# A nanobody against the strands of a DUF5818 domain

The nanobody in this study covered a patch of β-strands and short loops on a DUF5818 domain-containing protein from Sphingomonadaceae. The surface mixed acidic side chains with aromatic ones and offered exposed backbone for hydrogen bonding. All structures and binding outcomes here were computed, and none was tested in the laboratory.

Target sequence: MTENKSALPSPCEAVGTLIFKDHCYALRSDDGAEMWLELDRVPTHLIDHAVRVEGALYSQKLICVDRIGPVN

Starting nanobody: QVQLVESGGGLVQAGGSLRLSCAASGFTVGSYLMAWYRQAPGKEREWVAAIFGRRGTTRYADSVKGRFTISRDNAKNTVYLQMNSLKPEDTAVYYCNVNLSPSSPGEDNYWGQGTQVTVSA

Folding the sequences together gives this model.
Amino acid sequence: MTENKSALPSPCEAVGTLIFKDHCYALRSDDGAEMWLELDRVPTHLIDHAVRVEGALYSQKLICVDRIGPVN
Amino acid sequence: QVQLVESGGGLVQAGGSLRLSCAASGFTVGSYLMAWYRQAPGKEREWVAAIFGRRGTTRYADSVKGRFTISRDNAKNTVYLQMNSLKPEDTAVYYCNVNLSPSSPGEDNYWGQGTQVTVSA
Repeated sequence: MTENKSALPSPCEAVGTLIFKDHCYALRSDDGAEMWLELDRVPTHLIDHAVRVEGALYSQKLICVDRIGPVN
Repeated sequence: QVQLVESGGGLVQAGGSLRLSCAASGFTVGSYLMAWYRQAPGKEREWVAAIFGRRGTTRYADSVKGRFTISRDNAKNTVYLQMNSLKPEDTAVYYCNVNLSPSSPGEDNYWGQGTQVTVSA
């Protein structure tokens, strides 16, 4: 039933472009793969810019974000 | 196999309330982005609300903020939309949606068949 028995939240660091898509936010990696971002606070000035994201990865498709900021 | 089944629609007078349900199978609602959309006759499908992942972070369209509440029950694998202070402009078919990946256009994006909400003046 649930997928989270073997998939305890994994610590995750990732870099990509912060994009706004379908009224939500995602991280687009250089290879074109995209992951949803669960953000409590959205850094709107970083939309379409490179960001570093730290948090927990769920189901390989969603990062529950703890910290987000510019790469530089 | 991913399936979404909406229920709870109906006819209601302006100012009234309805609660929509979306029963999901084939995936765990608490692990993905779940959303409600709506489509009125002759209009484009419009995003209404979303609920995320583990923390259950929610987002709402401006037109429904303060009136609609998205929630979920992970034990029942079900997402809800509580609609209060309904207006005739809320008349539409309401669709439940799961987006397993933000990739487009070949993303794993699934829709239910919809439930009709009609709000009379």

Numbering runs sequentially along each chain, not by an antibody scheme. Each step made one or two swaps in the parent sequence, the best design up to that point.

## CDR3 and CDR2 along the central strand

The first step was P102F. In CDR3, Pro102 hydrogen-bonded through its backbone to the target's Lys21 and nestled against Ala26, Glu34, Met35 and Trp36. Introducing P102F sharply lowered predicted affinity. The variant could not be placed reliably on the target, suggesting that the site needed proline's compact ring or the bend it imposes.

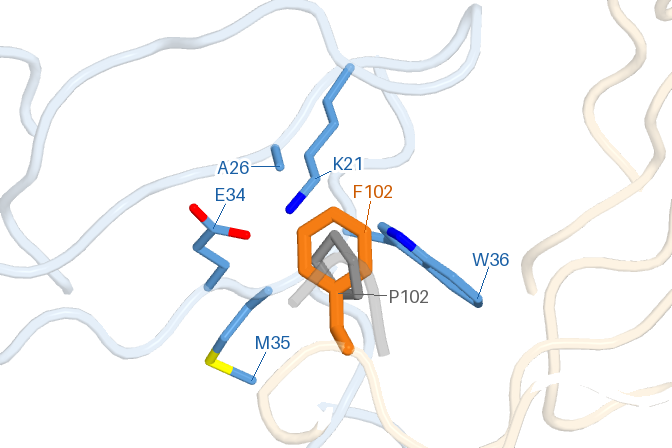
P102F near target Lys21, Met35 and Trp36, with the old side chain gray, the new one orange and target residues blue. The close-ups each come from a single predicted structure, whose polar contacts are dashed; the text follows the consensus of the predictions, so the two can differ.

Next came F52V and R54M in CDR2, where Phe52 lay against the target's Cys24 and Glu38, and Arg54 against Tyr58. Predicted affinity improved, and both swaps entered the parent sequence. Val52 touched only Glu38, while Met54 kept Tyr58 and added a backbone hydrogen bond to Glu38. Slimmer side chains may have let the loop approach the strand, though neither swap was tried alone.

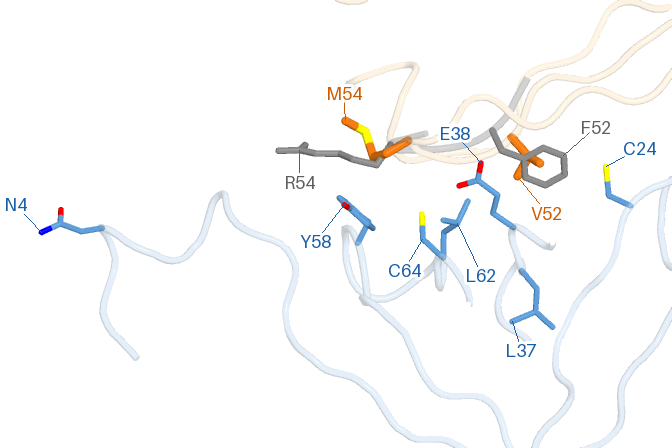
F52V and R54M near target Cys24, Glu38 and Tyr58.

Step three paired Y32S with R55K. Tyr32 in CDR1 hydrogen-bonded to the target's Ser59 and touched Lys61. Arg55 in CDR2 formed salt bridges with Glu38 and Asp40 and hydrogen bonds to the backbone of Glu38 and Val65. The binder carrying both swaps matched the parent in modelled binding and was set aside. Ser32 only grazed Leu62, the binder's Ser31 reached Tyr58, and Lys55 kept the Asp40 bridge but lost Val65. Gains and losses may have cancelled.

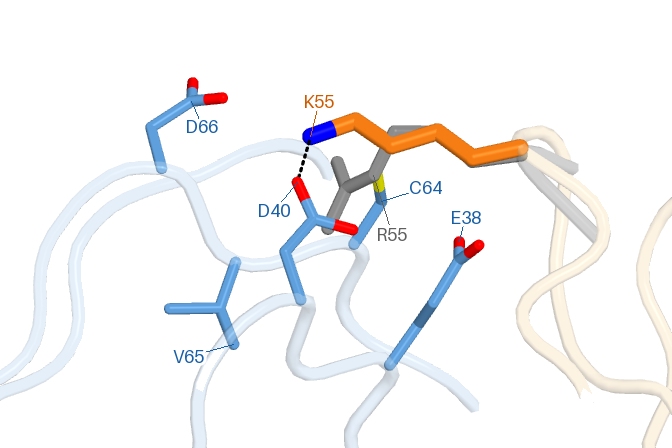
R55K near target Glu38, Asp40 and Val65.

## Polar contacts around the strand

N99D altered a CDR3 asparagine that hydrogen-bonded to the target's Asp22, rested on Trp36 and bound it through the backbone. Judged against the parent, the variant's predicted hold was neither firmer nor looser, so Asn99 stayed. Asp99 put like charges close together at Asp22 but preserved the Trp36 contacts, which probably mattered more.

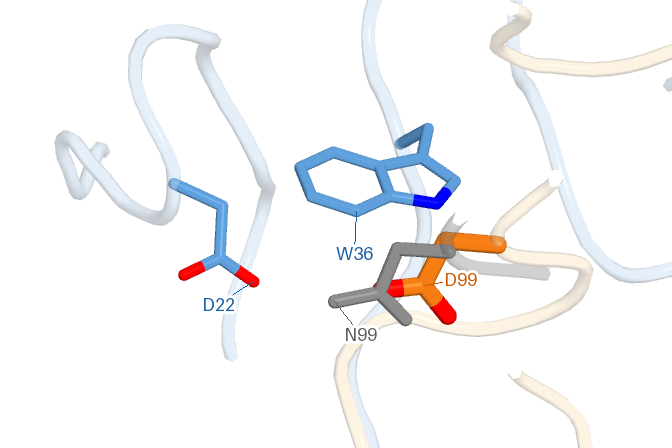
N99D near target Asp22 and Trp36.

R59E reversed a charge in CDR2, where Arg59 touched the target's Phe20 and hydrogen-bonded to the backbone of His23. The modelled grip loosened, and the swap was dropped. Glu59 found no lasting partner. A carboxylate cannot donate that hydrogen bond and may have been unwelcome near an acidic surface.

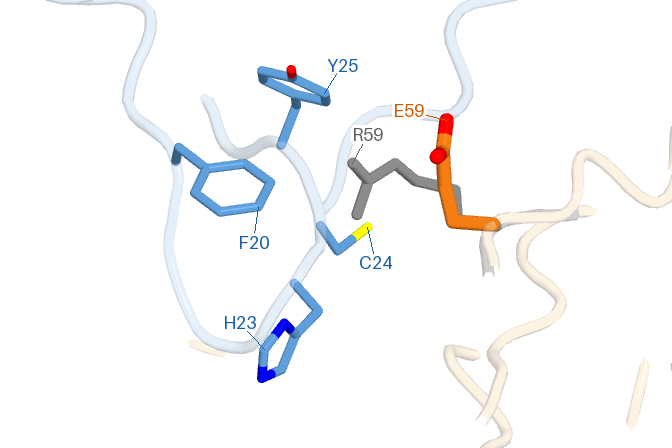
R59E near target Phe20 and His23.

## CDR1 and the neighboring loops

Y32G removed the side chain that contacted the target's Ser59 and Lys61. Swapping it in left a much stronger predicted binder, which became the parent sequence. Gly32 merely brushed Leu62, but the binder's Val52 now reached Cys24 and Met54 reached Cys64. Losing the ring, or gaining backbone freedom, plausibly let CDR2 settle closer. The earlier serine also removed the ring, but R55K could have masked any benefit.

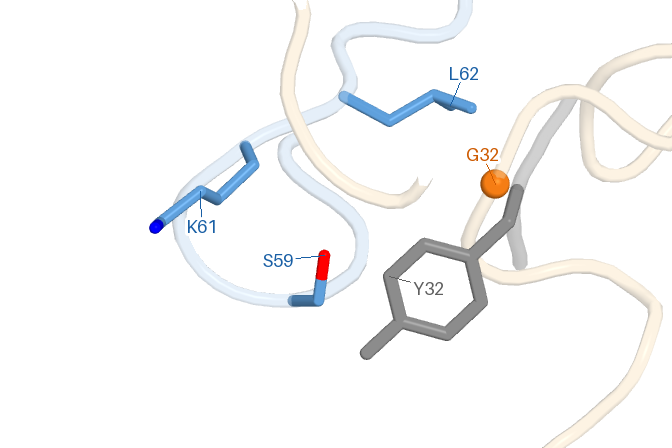
Y32G near target Ser59, Lys61 and Leu62.

Step seven combined S31N and G53L. Ser31 rested on the target's Tyr58, while Gly53 in CDR2 skimmed Glu38, Leu62 and Cys64. Introducing the pair greatly lowered predicted affinity, and it was discarded. No dependable complex emerged. Leucine may have crowded a gap suited to glycine, but the swaps were not separated.

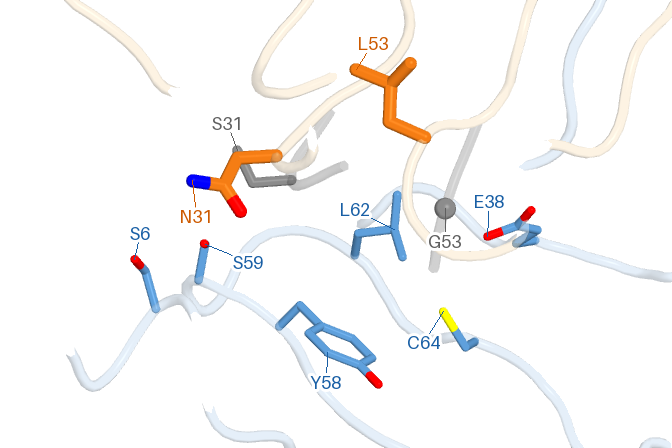
S31N and G53L near target Glu38, Tyr58, Leu62 and Cys64.

## The CDR3 tip

P102F was then tried in the current parent, whose proline still met the target's Lys21, Ala26 and Glu34 through Trp36. Predicted affinity fell steeply, so proline stayed. Phe102 retained only Trp36, and the binder's Ser103 lost its hydrogen bond to Glu34, as though the larger ring had displaced the tip.

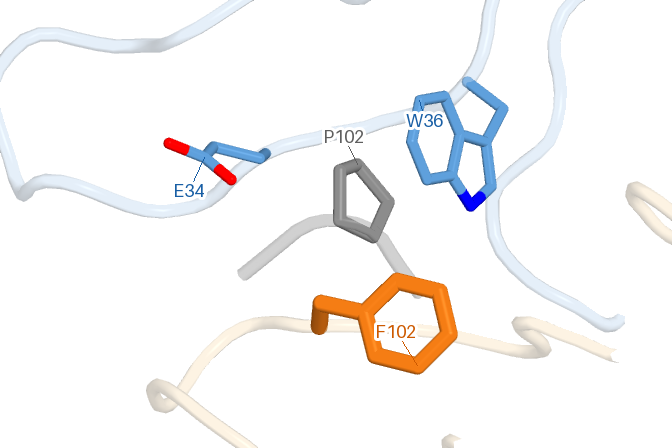
P102F near target Glu34 and Trp36, with the parent binder laid onto the variant's pose.

Step nine joined R55K to P102F. Arg55 now bound the target's Glu38 and Val65 and bridged to Asp66, while Pro102 sat as before. This binder fell far short of the parent in predicted binding and was rejected. Its position on the target was uncertain. P102F alone had been damaging enough that lysine's share could not be judged.

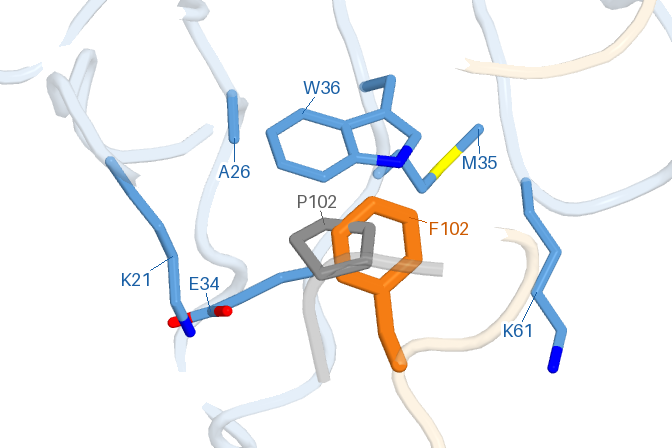
P102F near target Lys21, Glu34 and Trp36, with the variant laid onto the parent's pose.

S103G removed a CDR3 hydroxyl that hydrogen-bonded to the backbone of the target's Glu34. The predicted hold was about as firm as the parent's, and serine remained. Gly103 made only glancing contact with Glu34, so that bond apparently contributed little.

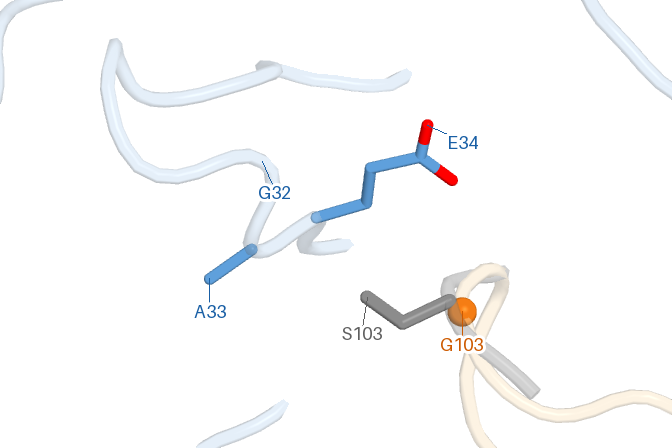
S103G near target Ala33 and Glu34.

## The rim near Tyr58 and Lys61

S31R lengthened the CDR1 residue resting on the target's Tyr58. The modelled grip neither tightened nor loosened, and the swap was not kept. Arg31 still touched Tyr58, and also leaned on Ala7 and hydrogen-bonded to its backbone. Fixing a long, flexible side chain in place may have cost what those contacts gained.

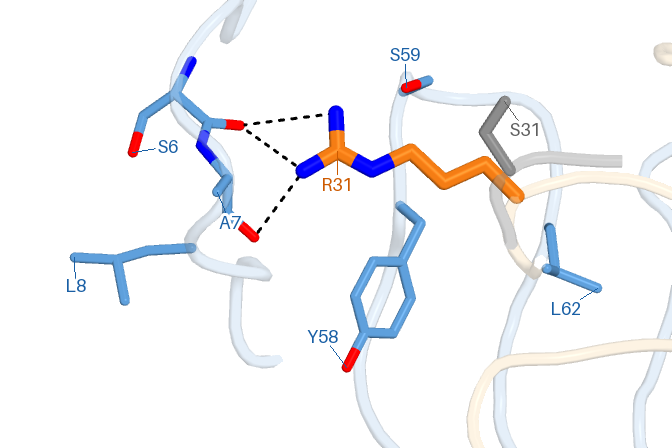
S31R near target Ala7 and Tyr58.

S101N changed a CDR3 serine lying against the target's Lys61. The swap gave a stronger predicted binder and joined the parent sequence. Asn101 touched the same lysine, while the binder's Asp108 lost its salt bridge to Lys61 and Pro102 lost its packing against Lys21. These contacts did not explain the gain.

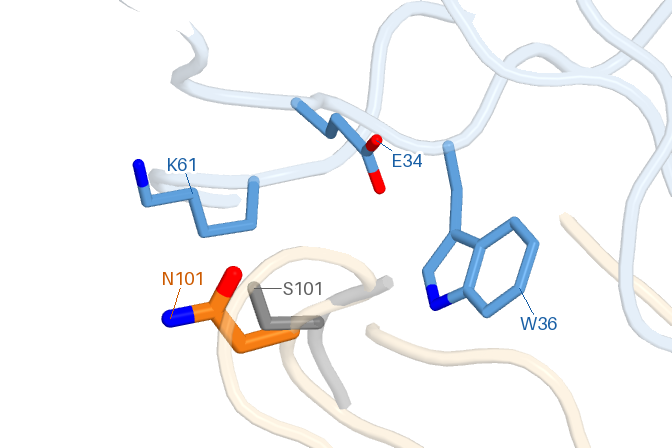
S101N near target Glu34, Trp36 and Lys61.

Next door, L100I replaced a leucine in faint contact with the target's Trp36 and Lys61. Introducing it lowered predicted affinity, so leucine stayed. Ile100 was equally peripheral, but the binder's Met54 lost Pro9 and Arg55 lost its Asp66 bridge, although Asn99 regained Asp22. Branching nearer the backbone may have shifted CDR3 and, with it, the binder.

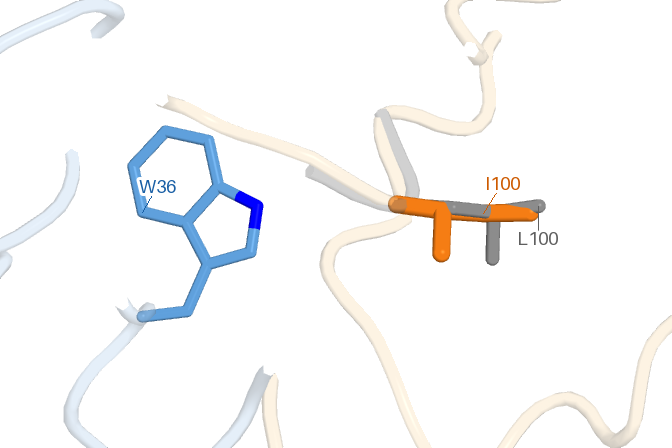
L100I near target Trp36.

## The acidic edge and the Cys24–Trp36 patch

T57H altered a CDR2 threonine that hydrogen-bonded to the target's Glu38 and Asp40. Predicted affinity diminished, and threonine was retained. His57 kept those bonds and added packing against Leu39 and Asp40, yet the binder's Arg55 lost its Glu38 bridge and Met54 lost Pro9. The ring probably disturbed its neighbors.

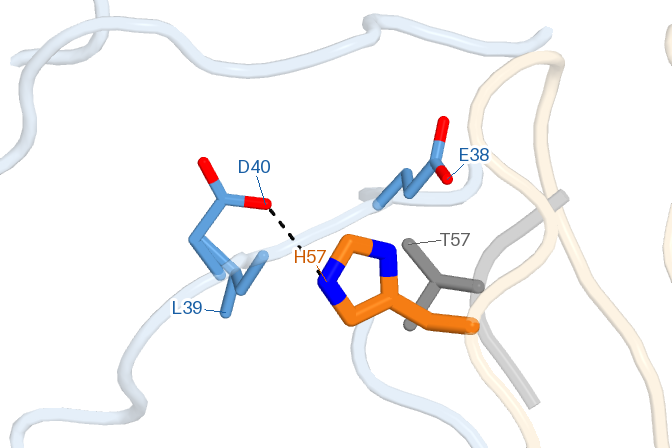
T57H near target Glu38, Leu39 and Asp40.

L33W enlarged the CDR1 leucine seated against the target's Cys24 and Trp36. This binder badly underperformed the parent in modelled binding and was dropped. Trp33 touched the same residues, while the binder's Val52 traded Cys24 for Leu62. The indole was likely too large for the space.

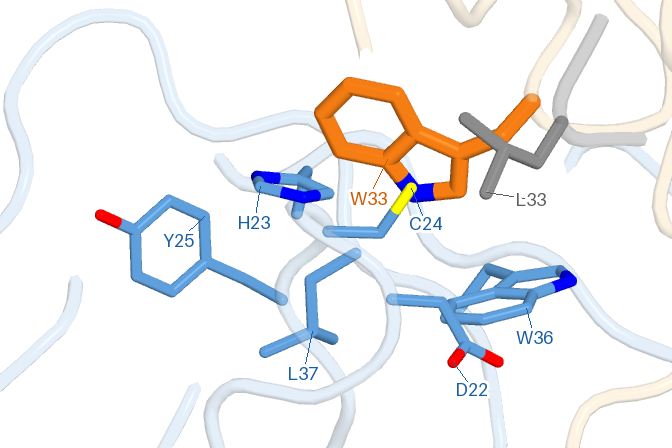
L33W near target Cys24 and Trp36.

R59Y revisited an arginine that by now only brushed the target's His23 and Tyr25. The variant's predicted hold was no firmer or looser, leaving the parent unchanged. Tyr59 lay against Tyr25, but the binder's Arg55 lost its Glu38 bridge and Thr57 its bond to Asp40, possibly an even trade. Position 59 seemed not to need positive charge, although negative charge had hurt.

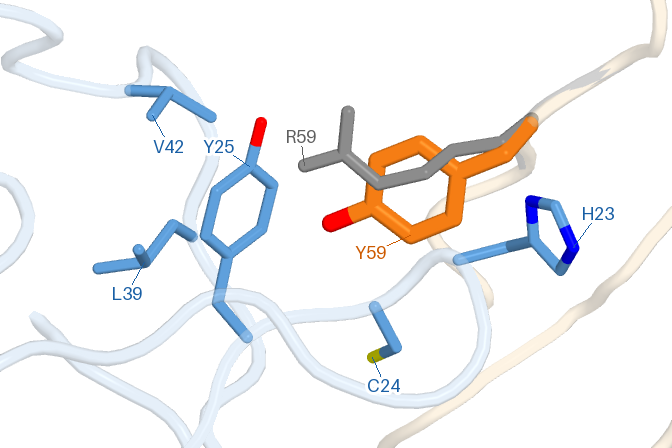
R59Y near target His23 and Tyr25.

Step seventeen combined G56R and P102K. Gly56 made a backbone hydrogen bond to the target's Glu38, while Pro102 bound Lys21 and rested against Glu34, Met35 and Trp36. The modelled grip loosened drastically, and neither swap was kept. Arg56 preserved its backbone bond, but Lys102 had no stable contact, and the binder's Arg55, Thr57 and Ser103 lost polar interactions. Losing proline again was a likely cause, though G56R may have contributed.

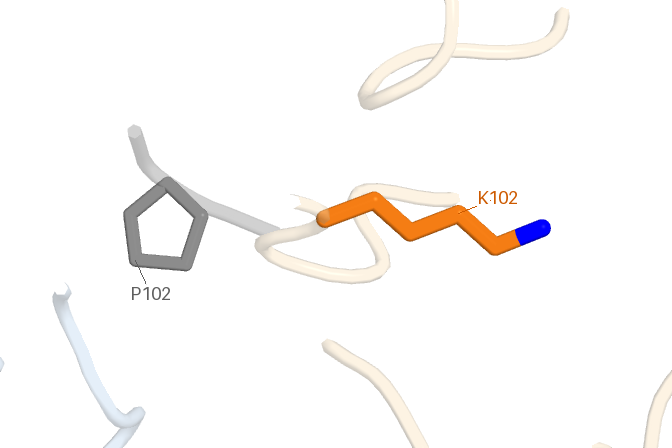
P102K, with the parent binder laid onto the variant's pose and no target residue near enough to draw.

## What the whole surface favored

The best design carried Y32G, F52V, R54M and S101N. Its predicted binding was far better than that of the start, and its interface was modelled with confidence.

Final nanobody: QVQLVESGGGLVQAGGSLRLSCAASGFTVGSGLMAWYRQAPGKEREWVAAIVGMRGTTRYADSVKGRFTISRDNAKNTVYLQMNSLKPEDTAVYYCNVNLNPSSPGEDNYWGQGTQVTVSA

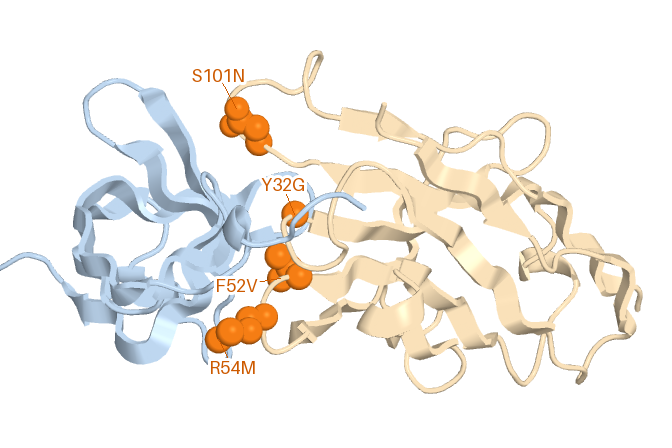
The final complex, with the target pale blue, the binder pale orange and the side chains that differ from the start as orange spheres.

The predictions favored a CDR2 whose backbone, from Met54 to Thr57, hydrogen-bonded to the target's Glu38. Arg55 supplied positive charge to Glu38, Asp40 and Asp66, and the small, polar Thr57 bound Glu38 and Asp40. Moderate hydrophobic side chains suited the surroundings: Leu33 against the target's Cys24 and Trp36, Val52 against Cys24, and Met54 against Pro9, Tyr58 and Cys64. In CDR3, the models favored Pro102 against the target's Glu34 to Trp36, Asn101 beside Lys61, and the backbone of position 99 bound to Trp36.

Glycine was preferred over tyrosine at binder position 32, while positions 31, 99 and 103 tolerated the single swaps tried. The predictions argued against replacing Pro102, placing large rings at 33 or 57, using isoleucine at 100 or an acid at 59, and, less certainly, adding bulk at Gly53. On this target, they rewarded a close fit of the loops more than extra side-chain contacts.